Student: The target is the CarD-like/TRCF RNAP-interacting domain-containing protein from a Caldilineaceae bacterium.

Target sequence: MQFAVGENVVHPSHGAGQIIDIEKQELVSGFHQYYVIEFAGKRLTIRVPERRVKDLGMRNVMSQKRYETVLNTLRSLPGQLPKNFKERRQVVAEMINSGVPKRIAEAVRDLTWRRRAAHLTKADSEQLSEGRERLIAEMSLARECEMAEARLEIDEALSTAVAAKAKEEDIAA

Starting minibinder: MIEITFKDRKNKELIKELEKLIDESGEDATLEIEETDDDKPIIKVTVPKKLEKKIRKIAKKLQ

The predicted pose of the binder on its target:
Amino acid sequence: MQFAVGENVVHPSHGAGQIIDIEKQELVSGFHQYYVIEFAGKRLTIRVPERRVKDLGMRNVMSQKRYETVLNTLRSLPGQLPKNFKERRQVVAEMINSGVPKRIAEAVRDLTWRRRAAHLTKADSEQLSEGRERLIAEMSLARECEMAEARLEIDEALSTAVAAKAKEEDIAA
Amino acid sequence: MIEITFKDRKNKELIKELEKLIDESGEDATLEIEETDDDKPIIKVTVPKKLEKKIRKIAKKLQ
Repeated sequence: MQFAVGENVVHPSHGAGQIIDIEKQELVSGFHQYYVIEFAGKRLTIRVPERRVKDLGMRNVMSQKRYETVLNTLRSLPGQLPKNFKERRQVVAEMINSGVPKRIAEAVRDLTWRRRAAHLTKADSEQLSEGRERLIAEMSLARECEMAEARLEIDEALSTAVAAKAKEEDIAA
Repeated sequence: MIEITFKDRKNKELIKELEKLIDESGEDATLEIEETDDDKPIIKVTVPKKLEKKIRKIAKKLQ
């Protein structure tokens, strides 16, 4: 697995960034090539040995097709999260930590609905913020737009989902 | 500007707190991480001198 300078990538622990340089080193530690990555919305630079890319779980940012799938997920009818806060924290953590954009979008959508329909604990709010930050960063790089533009698009999609769920609940009551 | 280096420790929470500090400060600062073979990354933070004490306090708390 190789990346080129200019490619937009995702580091599972640090989010979406761009390869800005490839550095070569002697094979003292068994490495000959490092990717130098700057991360969107952060003052963070990471040097990753090429051979660590796969086991760290690095990938390219989502395609335009996957981008539209994520937006459709964000617009879709929210699911119900567990009422028990401990169970809910675990379920949401699994979704966000999966690193799969669709799963992160589901968590963000469902927490956004919970915020409207009930109350978010501090832990819920921190998870929502983390999920939103991951989506904004990756989606802005995937479309090569400002983070503010990606945020507005995500929030518009979420507003659609929340409005649809609210209407459904009024009908069922 | 000074450079502070951390290594040979568990760093996930430290990196998160340093990113937050740098972002909230509005200062001209950088955070660099070098991944290594043994999952003990080298962390270098470059900041104005006035932030040194705060950074070292955060690092000690998370040790």

All structures and changes in binding here are computed predictions, not laboratory measurements.

The first design is E19F/E32Q/E34Y/D37V. Binder Glu19, Glu32 and Asp37 form salt bridges with target Lys42, Arg47 and Arg51 respectively, and Glu34 rests against that Arg47. What happens?

Tutor: It ranks about level with the start, which remains the incumbent. Phe19 meets target Leu44, Gln32 and the binder's Tyr34 hydrogen-bond to target Arg47, and Val37 touches target His32, Pro49 and Arg51. These contacts may offset the lost salt bridges.

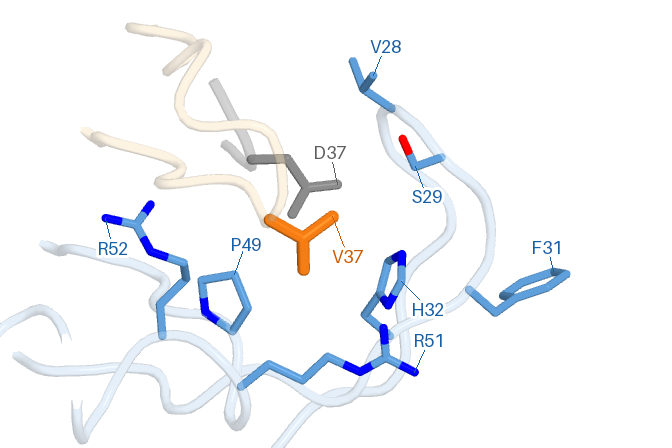
D37V near target His32, Pro49 and Arg51, with the old side chain gray, the new one orange and target residues blue. Here and below, any dashes link polar atoms that lie close in one sampled model; the text goes by what most predictions agree on, which may be fewer bonds.

Student: What about D28T/A29S/L31P/E35R? Asp28 grazes target Arg43 and Ala29 makes a backbone hydrogen bond to it. Leu31 pairs backbones with target Arg43 and Thr45, and Glu35 with target Arg47.

Tutor: It ranks far worse, and the model cannot place it reliably. Proline lacks the amide hydrogen used in strand pairing, making it a suspect, but no swap is isolated.

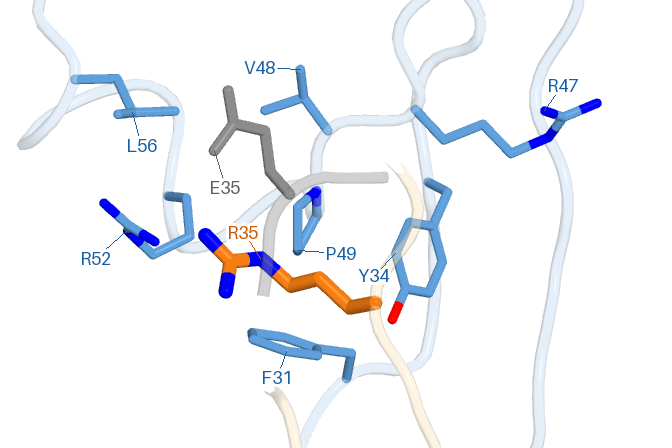
E35R, laid onto the earlier pose, near target Arg47, Val48 and Arg52.

Student: And E19T/E27R/I33M/D37S? Glu19 and Asp37 have their salt bridges, Glu27 has a backbone hydrogen bond to target Arg43, and Ile33 lies against target Leu44 and Ile46.

Tutor: Predicted affinity is about the same, so the start stays. Met33 retains the strand pairing and touches target His14 and Ile46, while both salt bridges disappear. Gains and losses may cancel.

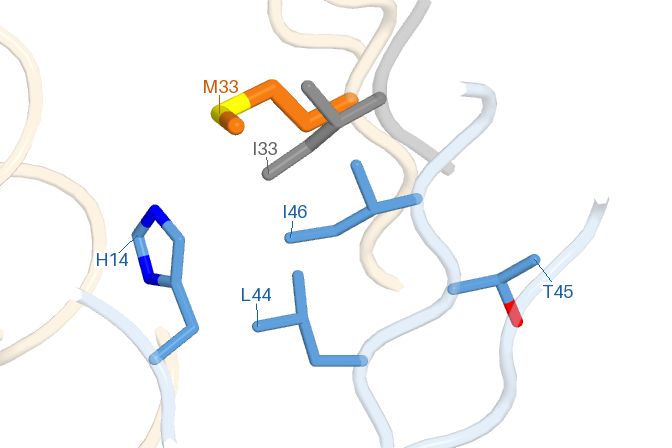
I33M beside target His14, Leu44 and Ile46.

Student: D39Y replaces a loop aspartate that forms a salt bridge with target Arg52.

Tutor: The ranking hardly moves, and the swap is left behind. Tyr39 leans on the same arginine, perhaps substituting packing for charge attraction.

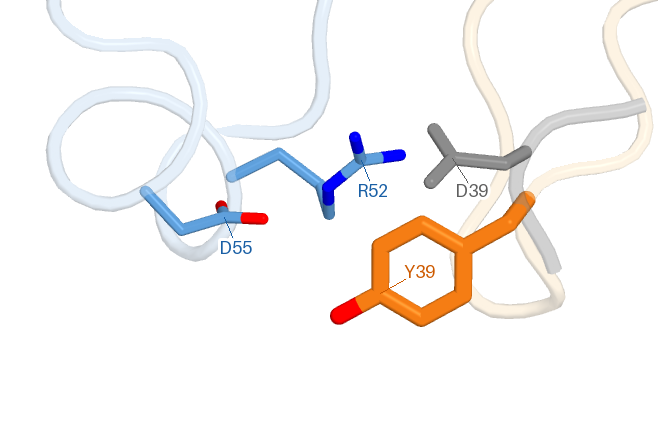
D39Y with target Arg52 and Asp55.

Student: How does T30H fare? Thr30, on the binder's second strand, only brushes target Arg43.

Tutor: It ranks better and becomes the incumbent. His30 lies against target Arg43 and Leu44, hydrogen-bonding to the former's backbone and to target Thr45. Its ring seems to supply both reach and polar atoms.

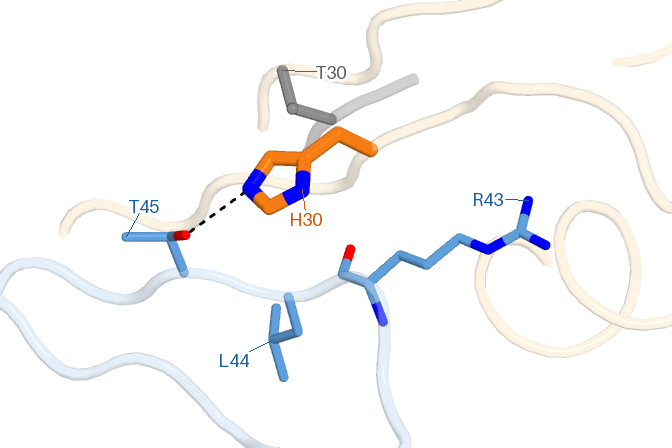
T30H beside target Arg43, Leu44 and Thr45.

Student: T36I changes a loop threonine that has a backbone hydrogen bond to target Arg52.

Tutor: That design is much less likely to bind, by the model. Ile36 loses the bond, and binder Asp38 replaces Asp39 as the arginine's partner, suggesting that the loop rearranges unfavorably.

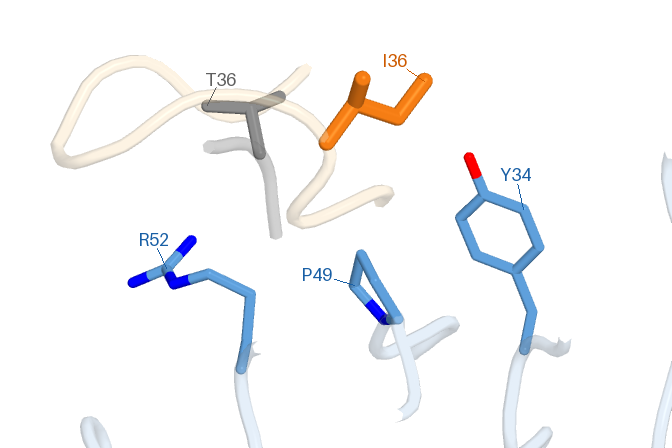
T36I among target Tyr34, Pro49 and Arg52.

Student: What of H30I, replacing the histidine that contacts target Arg43, Leu44 and Thr45?

Tutor: Predicted affinity is far lower. Ile30 merely skims target Arg43. Like threonine it is beta-branched, and its side chain cannot hydrogen-bond, so histidine's shape and polarity probably both matter.

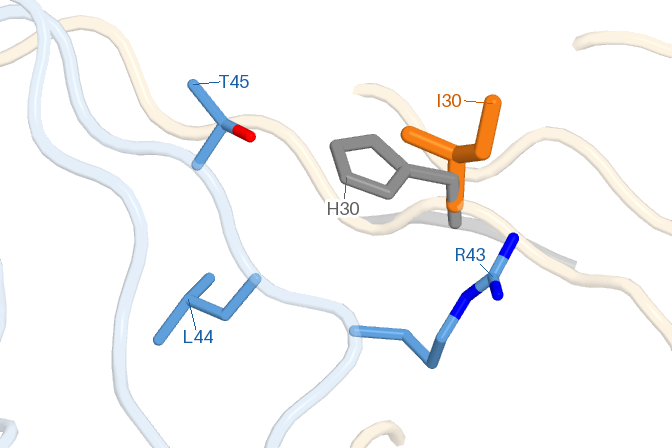
H30I with target Arg43, Leu44 and Thr45.

Student: E32Y is on the same strand, where Glu32 forms a salt bridge with target Arg47.

Tutor: This is a better predicted binder, and it is carried forward. Tyr32 settles against target Thr45, although His30 loses its bond to the backbone of target Arg43. Covering the neighboring strand with a ring may be worth more than an exposed charge pair.

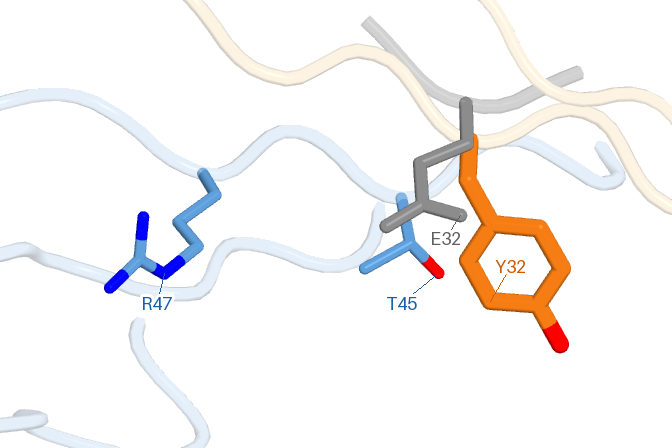
E32Y beside target Thr45 and Arg47.

Student: What does D37S do alone? Asp37, in the loop, pairs with target Arg51.

Tutor: It ranks lower. Ser37 only grazes target Arg52, and the lost salt bridge is the likely cost. Accompanying swaps may have masked that cost in the earlier combinations.

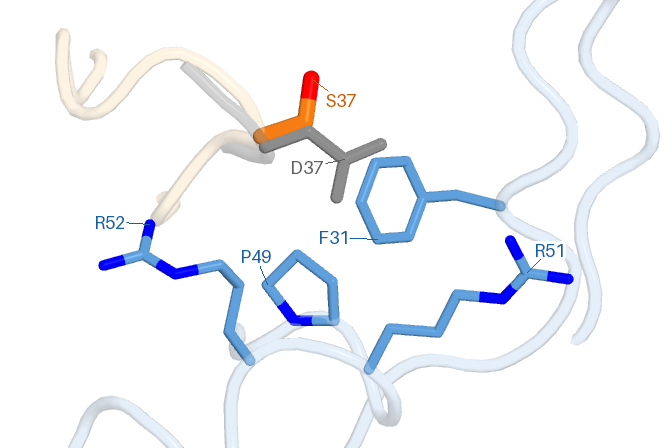
D37S near target Pro49, Arg51 and Arg52.

Student: Next is E19L/L31I/I33V/E34L. Glu19, on the first helix, now only skims the target. Along the strand, Leu31 touches target Leu44, Ile33 target Leu44 and Ile46, and Glu34 target Arg47.

Tutor: Predicted affinity is higher, making this the incumbent. Leu19 rests on target Arg43 and Leu44, and binder Ile15 also reaches that leucine. Ile31 and Val33 preserve the backbone pairing, while Leu34 meets target Tyr34. Broader hydrophobic packing and strand-favoring side chains plausibly help, though no single swap can take the credit.

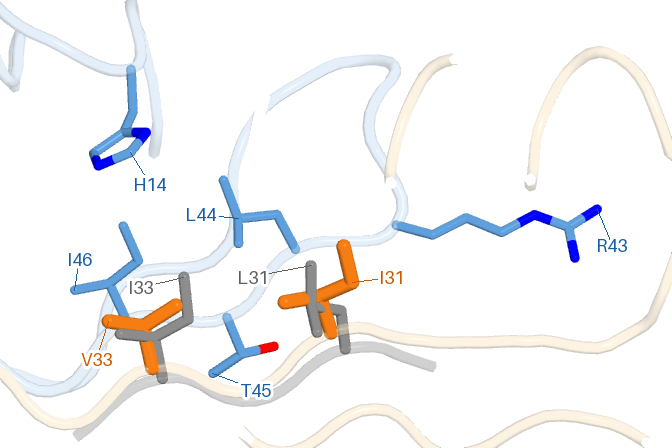
I33V and L31I along target Arg43, Leu44, Thr45 and Ile46.

Student: Y32E puts glutamate back where Tyr32 covers target Thr45.

Tutor: It ranks worse. The salt bridge to target Arg47 returns, but His30 loses its bond to the backbone of target Thr45. Again, the ring appears more useful than the charge.

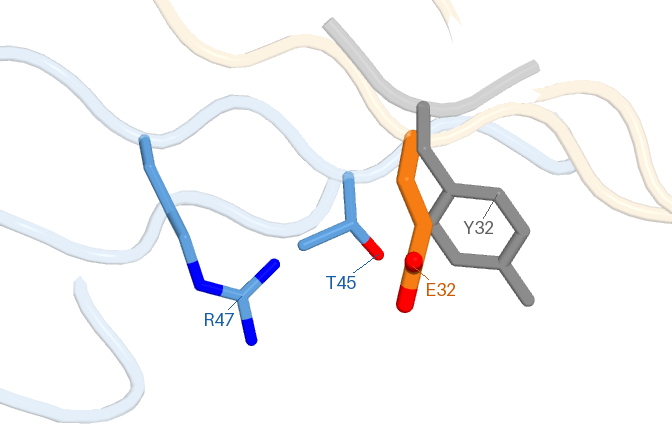
Y32E with target Thr45 and Arg47.

Student: And I15V/L19F/I22A/E27Q? On the helix, Ile15 touches target His14 and Leu44, and Leu19 target Arg43 and Leu44. Ile22 brushes that arginine, and Glu27 makes a backbone hydrogen bond to it.

Tutor: It is a far poorer predicted binder, with no dependable placement on the target. Resizing these hydrophobic side chains may spoil the helix's fit, but their effects cannot be separated.

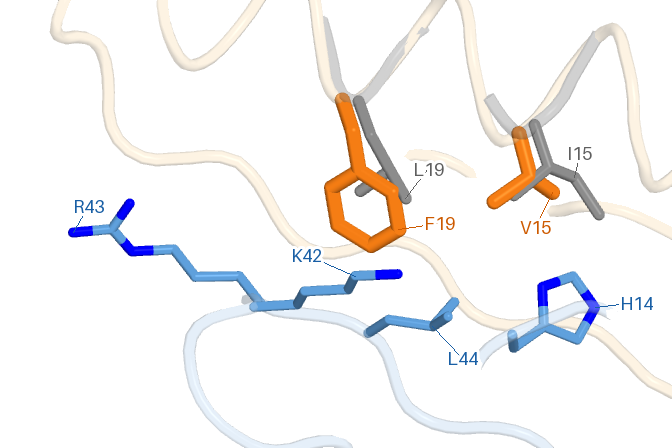
L19F and I15V near target His14, Arg43 and Leu44.

Student: L34D changes the strand leucine lying against target Tyr34.

Tutor: The design ranks far lower. Asp34 gains a salt bridge with target Arg47, but the following loop loses contacts with target Val48, Arg51 and Arg52. The new pairing may pull that loop out of position.

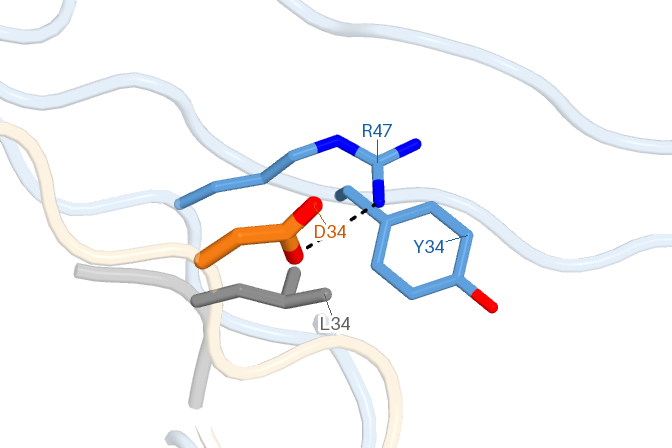
L34D beside target Tyr34 and Arg47.

Student: What about K20R/I22S/A29S/D39H? Lys20 has no lasting target contact, Ile22 and Ala29 graze target Arg43, and Asp39 pairs with target Arg52.

Tutor: By the model, it is much less likely to bind. His39 still hydrogen-bonds to that Arg52, and the contacts do not explain so large a drop. Serine at position 22 might weaken the binder's own core.

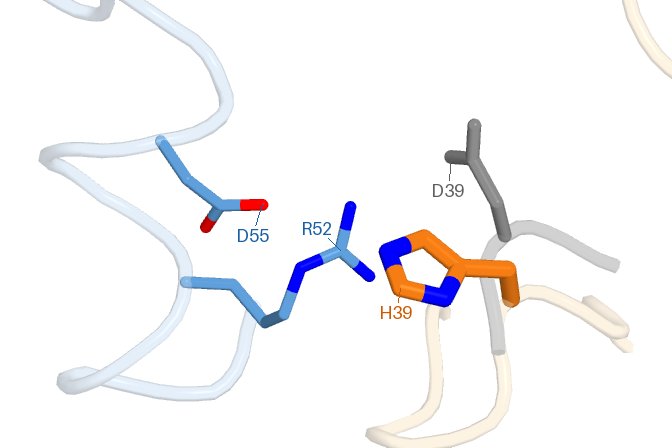
D39H with target Arg52 and Asp55.

Student: L34W puts tryptophan where Leu34 meets target Tyr34.

Tutor: It ranks about the same, so leucine stays. Trp34 lies against target Arg47 instead, suggesting that either packing partner can serve.

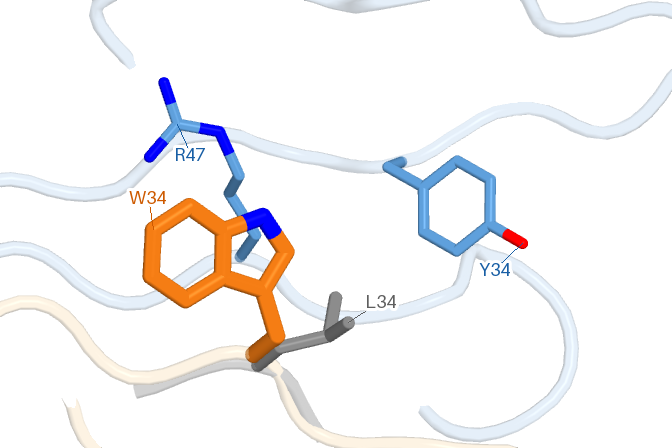
L34W near target Tyr34 and Arg47.

Student: Y32F removes the hydroxyl from the ring resting on target Thr45.

Tutor: Predicted affinity is essentially unchanged, and tyrosine is retained. Phe32 makes the same contact, so the ring probably does the work.

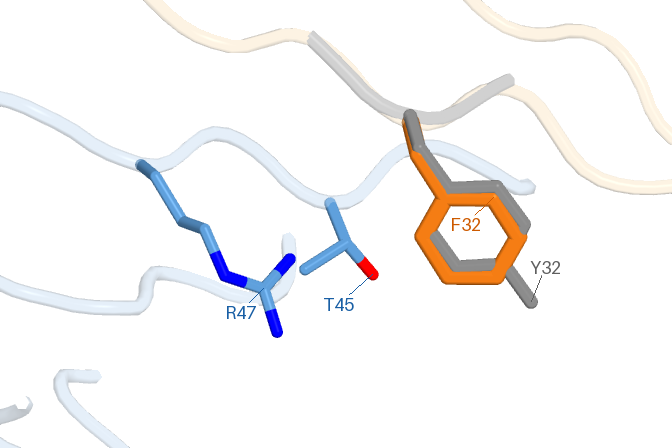
Y32F beside target Thr45 and Arg47.

Student: And E27Q alone? Glu27, in a loop, has that backbone hydrogen bond to target Arg43.

Tutor: It roughly ties with the incumbent, which stays. Gln27 keeps the bond, which apparently needs no negative charge.

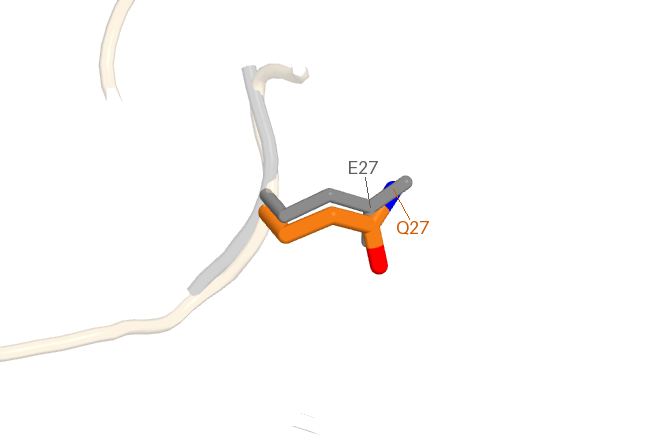
E27Q, with no target residue close enough to draw.

Student: How about L19Y, where the helix leucine touches target Arg43 and Leu44?

Tutor: It ranks far worse. Tyr19 scarcely contacts the arginine, and binder Ile15 also loses target Leu44. The bulky, polar-tipped ring may displace the helix. Phenylalanine was tolerated in the first design, but there it replaced glutamate amid other swaps.

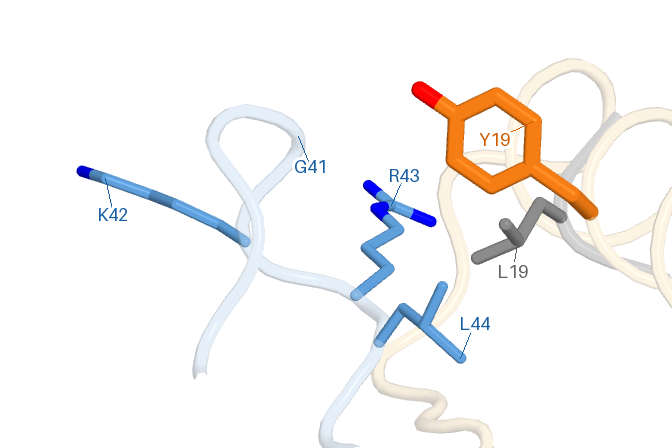
L19Y near target Lys42, Arg43 and Leu44.

Student: Which design is best overall?

Tutor: The one carrying E19L/T30H/L31I/E32Y/I33V/E34L. It ranks far better than the start, and its interface is confidently predicted.

Final sequence: MIEITFKDRKNKELIKELLKLIDESGEDAHIYVLETDDDKPIIKVTVPKKLEKKIRKIAKKLQ

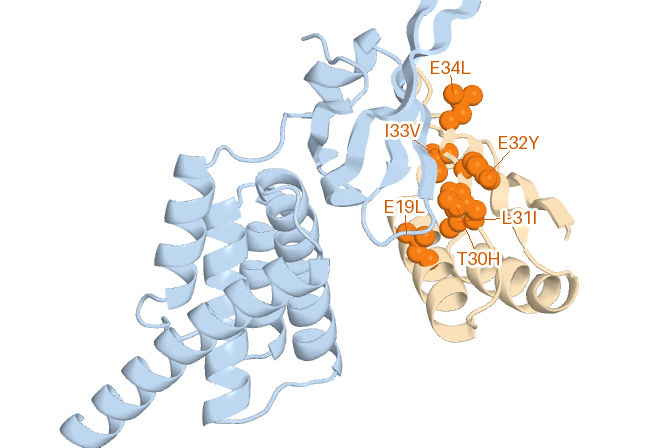
The final complex, with the target pale blue, the binder pale orange and side chains that differ from the start as orange spheres.

Student: So what does this target want from a binder?

Tutor: The predictions favor a strand whose backbone pairs with target Arg43, Thr45 and Arg47 through binder positions 31, 33 and 35, with aliphatic side chains at 31 and 33 covering target Leu44 and Ile46. Along that strand, they prefer a hydrogen-bonding histidine at 30, an aromatic ring at 32 and a hydrophobic residue such as leucine or tryptophan at 34. On either side, they favor binder Ile15 and Leu19 against target Leu44, and Thr36 and Asp37 holding the loop to target Arg52 and Arg51.

They disfavor tyrosine at 19, isoleucine at 30 or 36, glutamate at 32, aspartate at 34 and serine at 37. Proline in the strand and small residues at 22 also look risky, although that evidence comes only from combined swaps.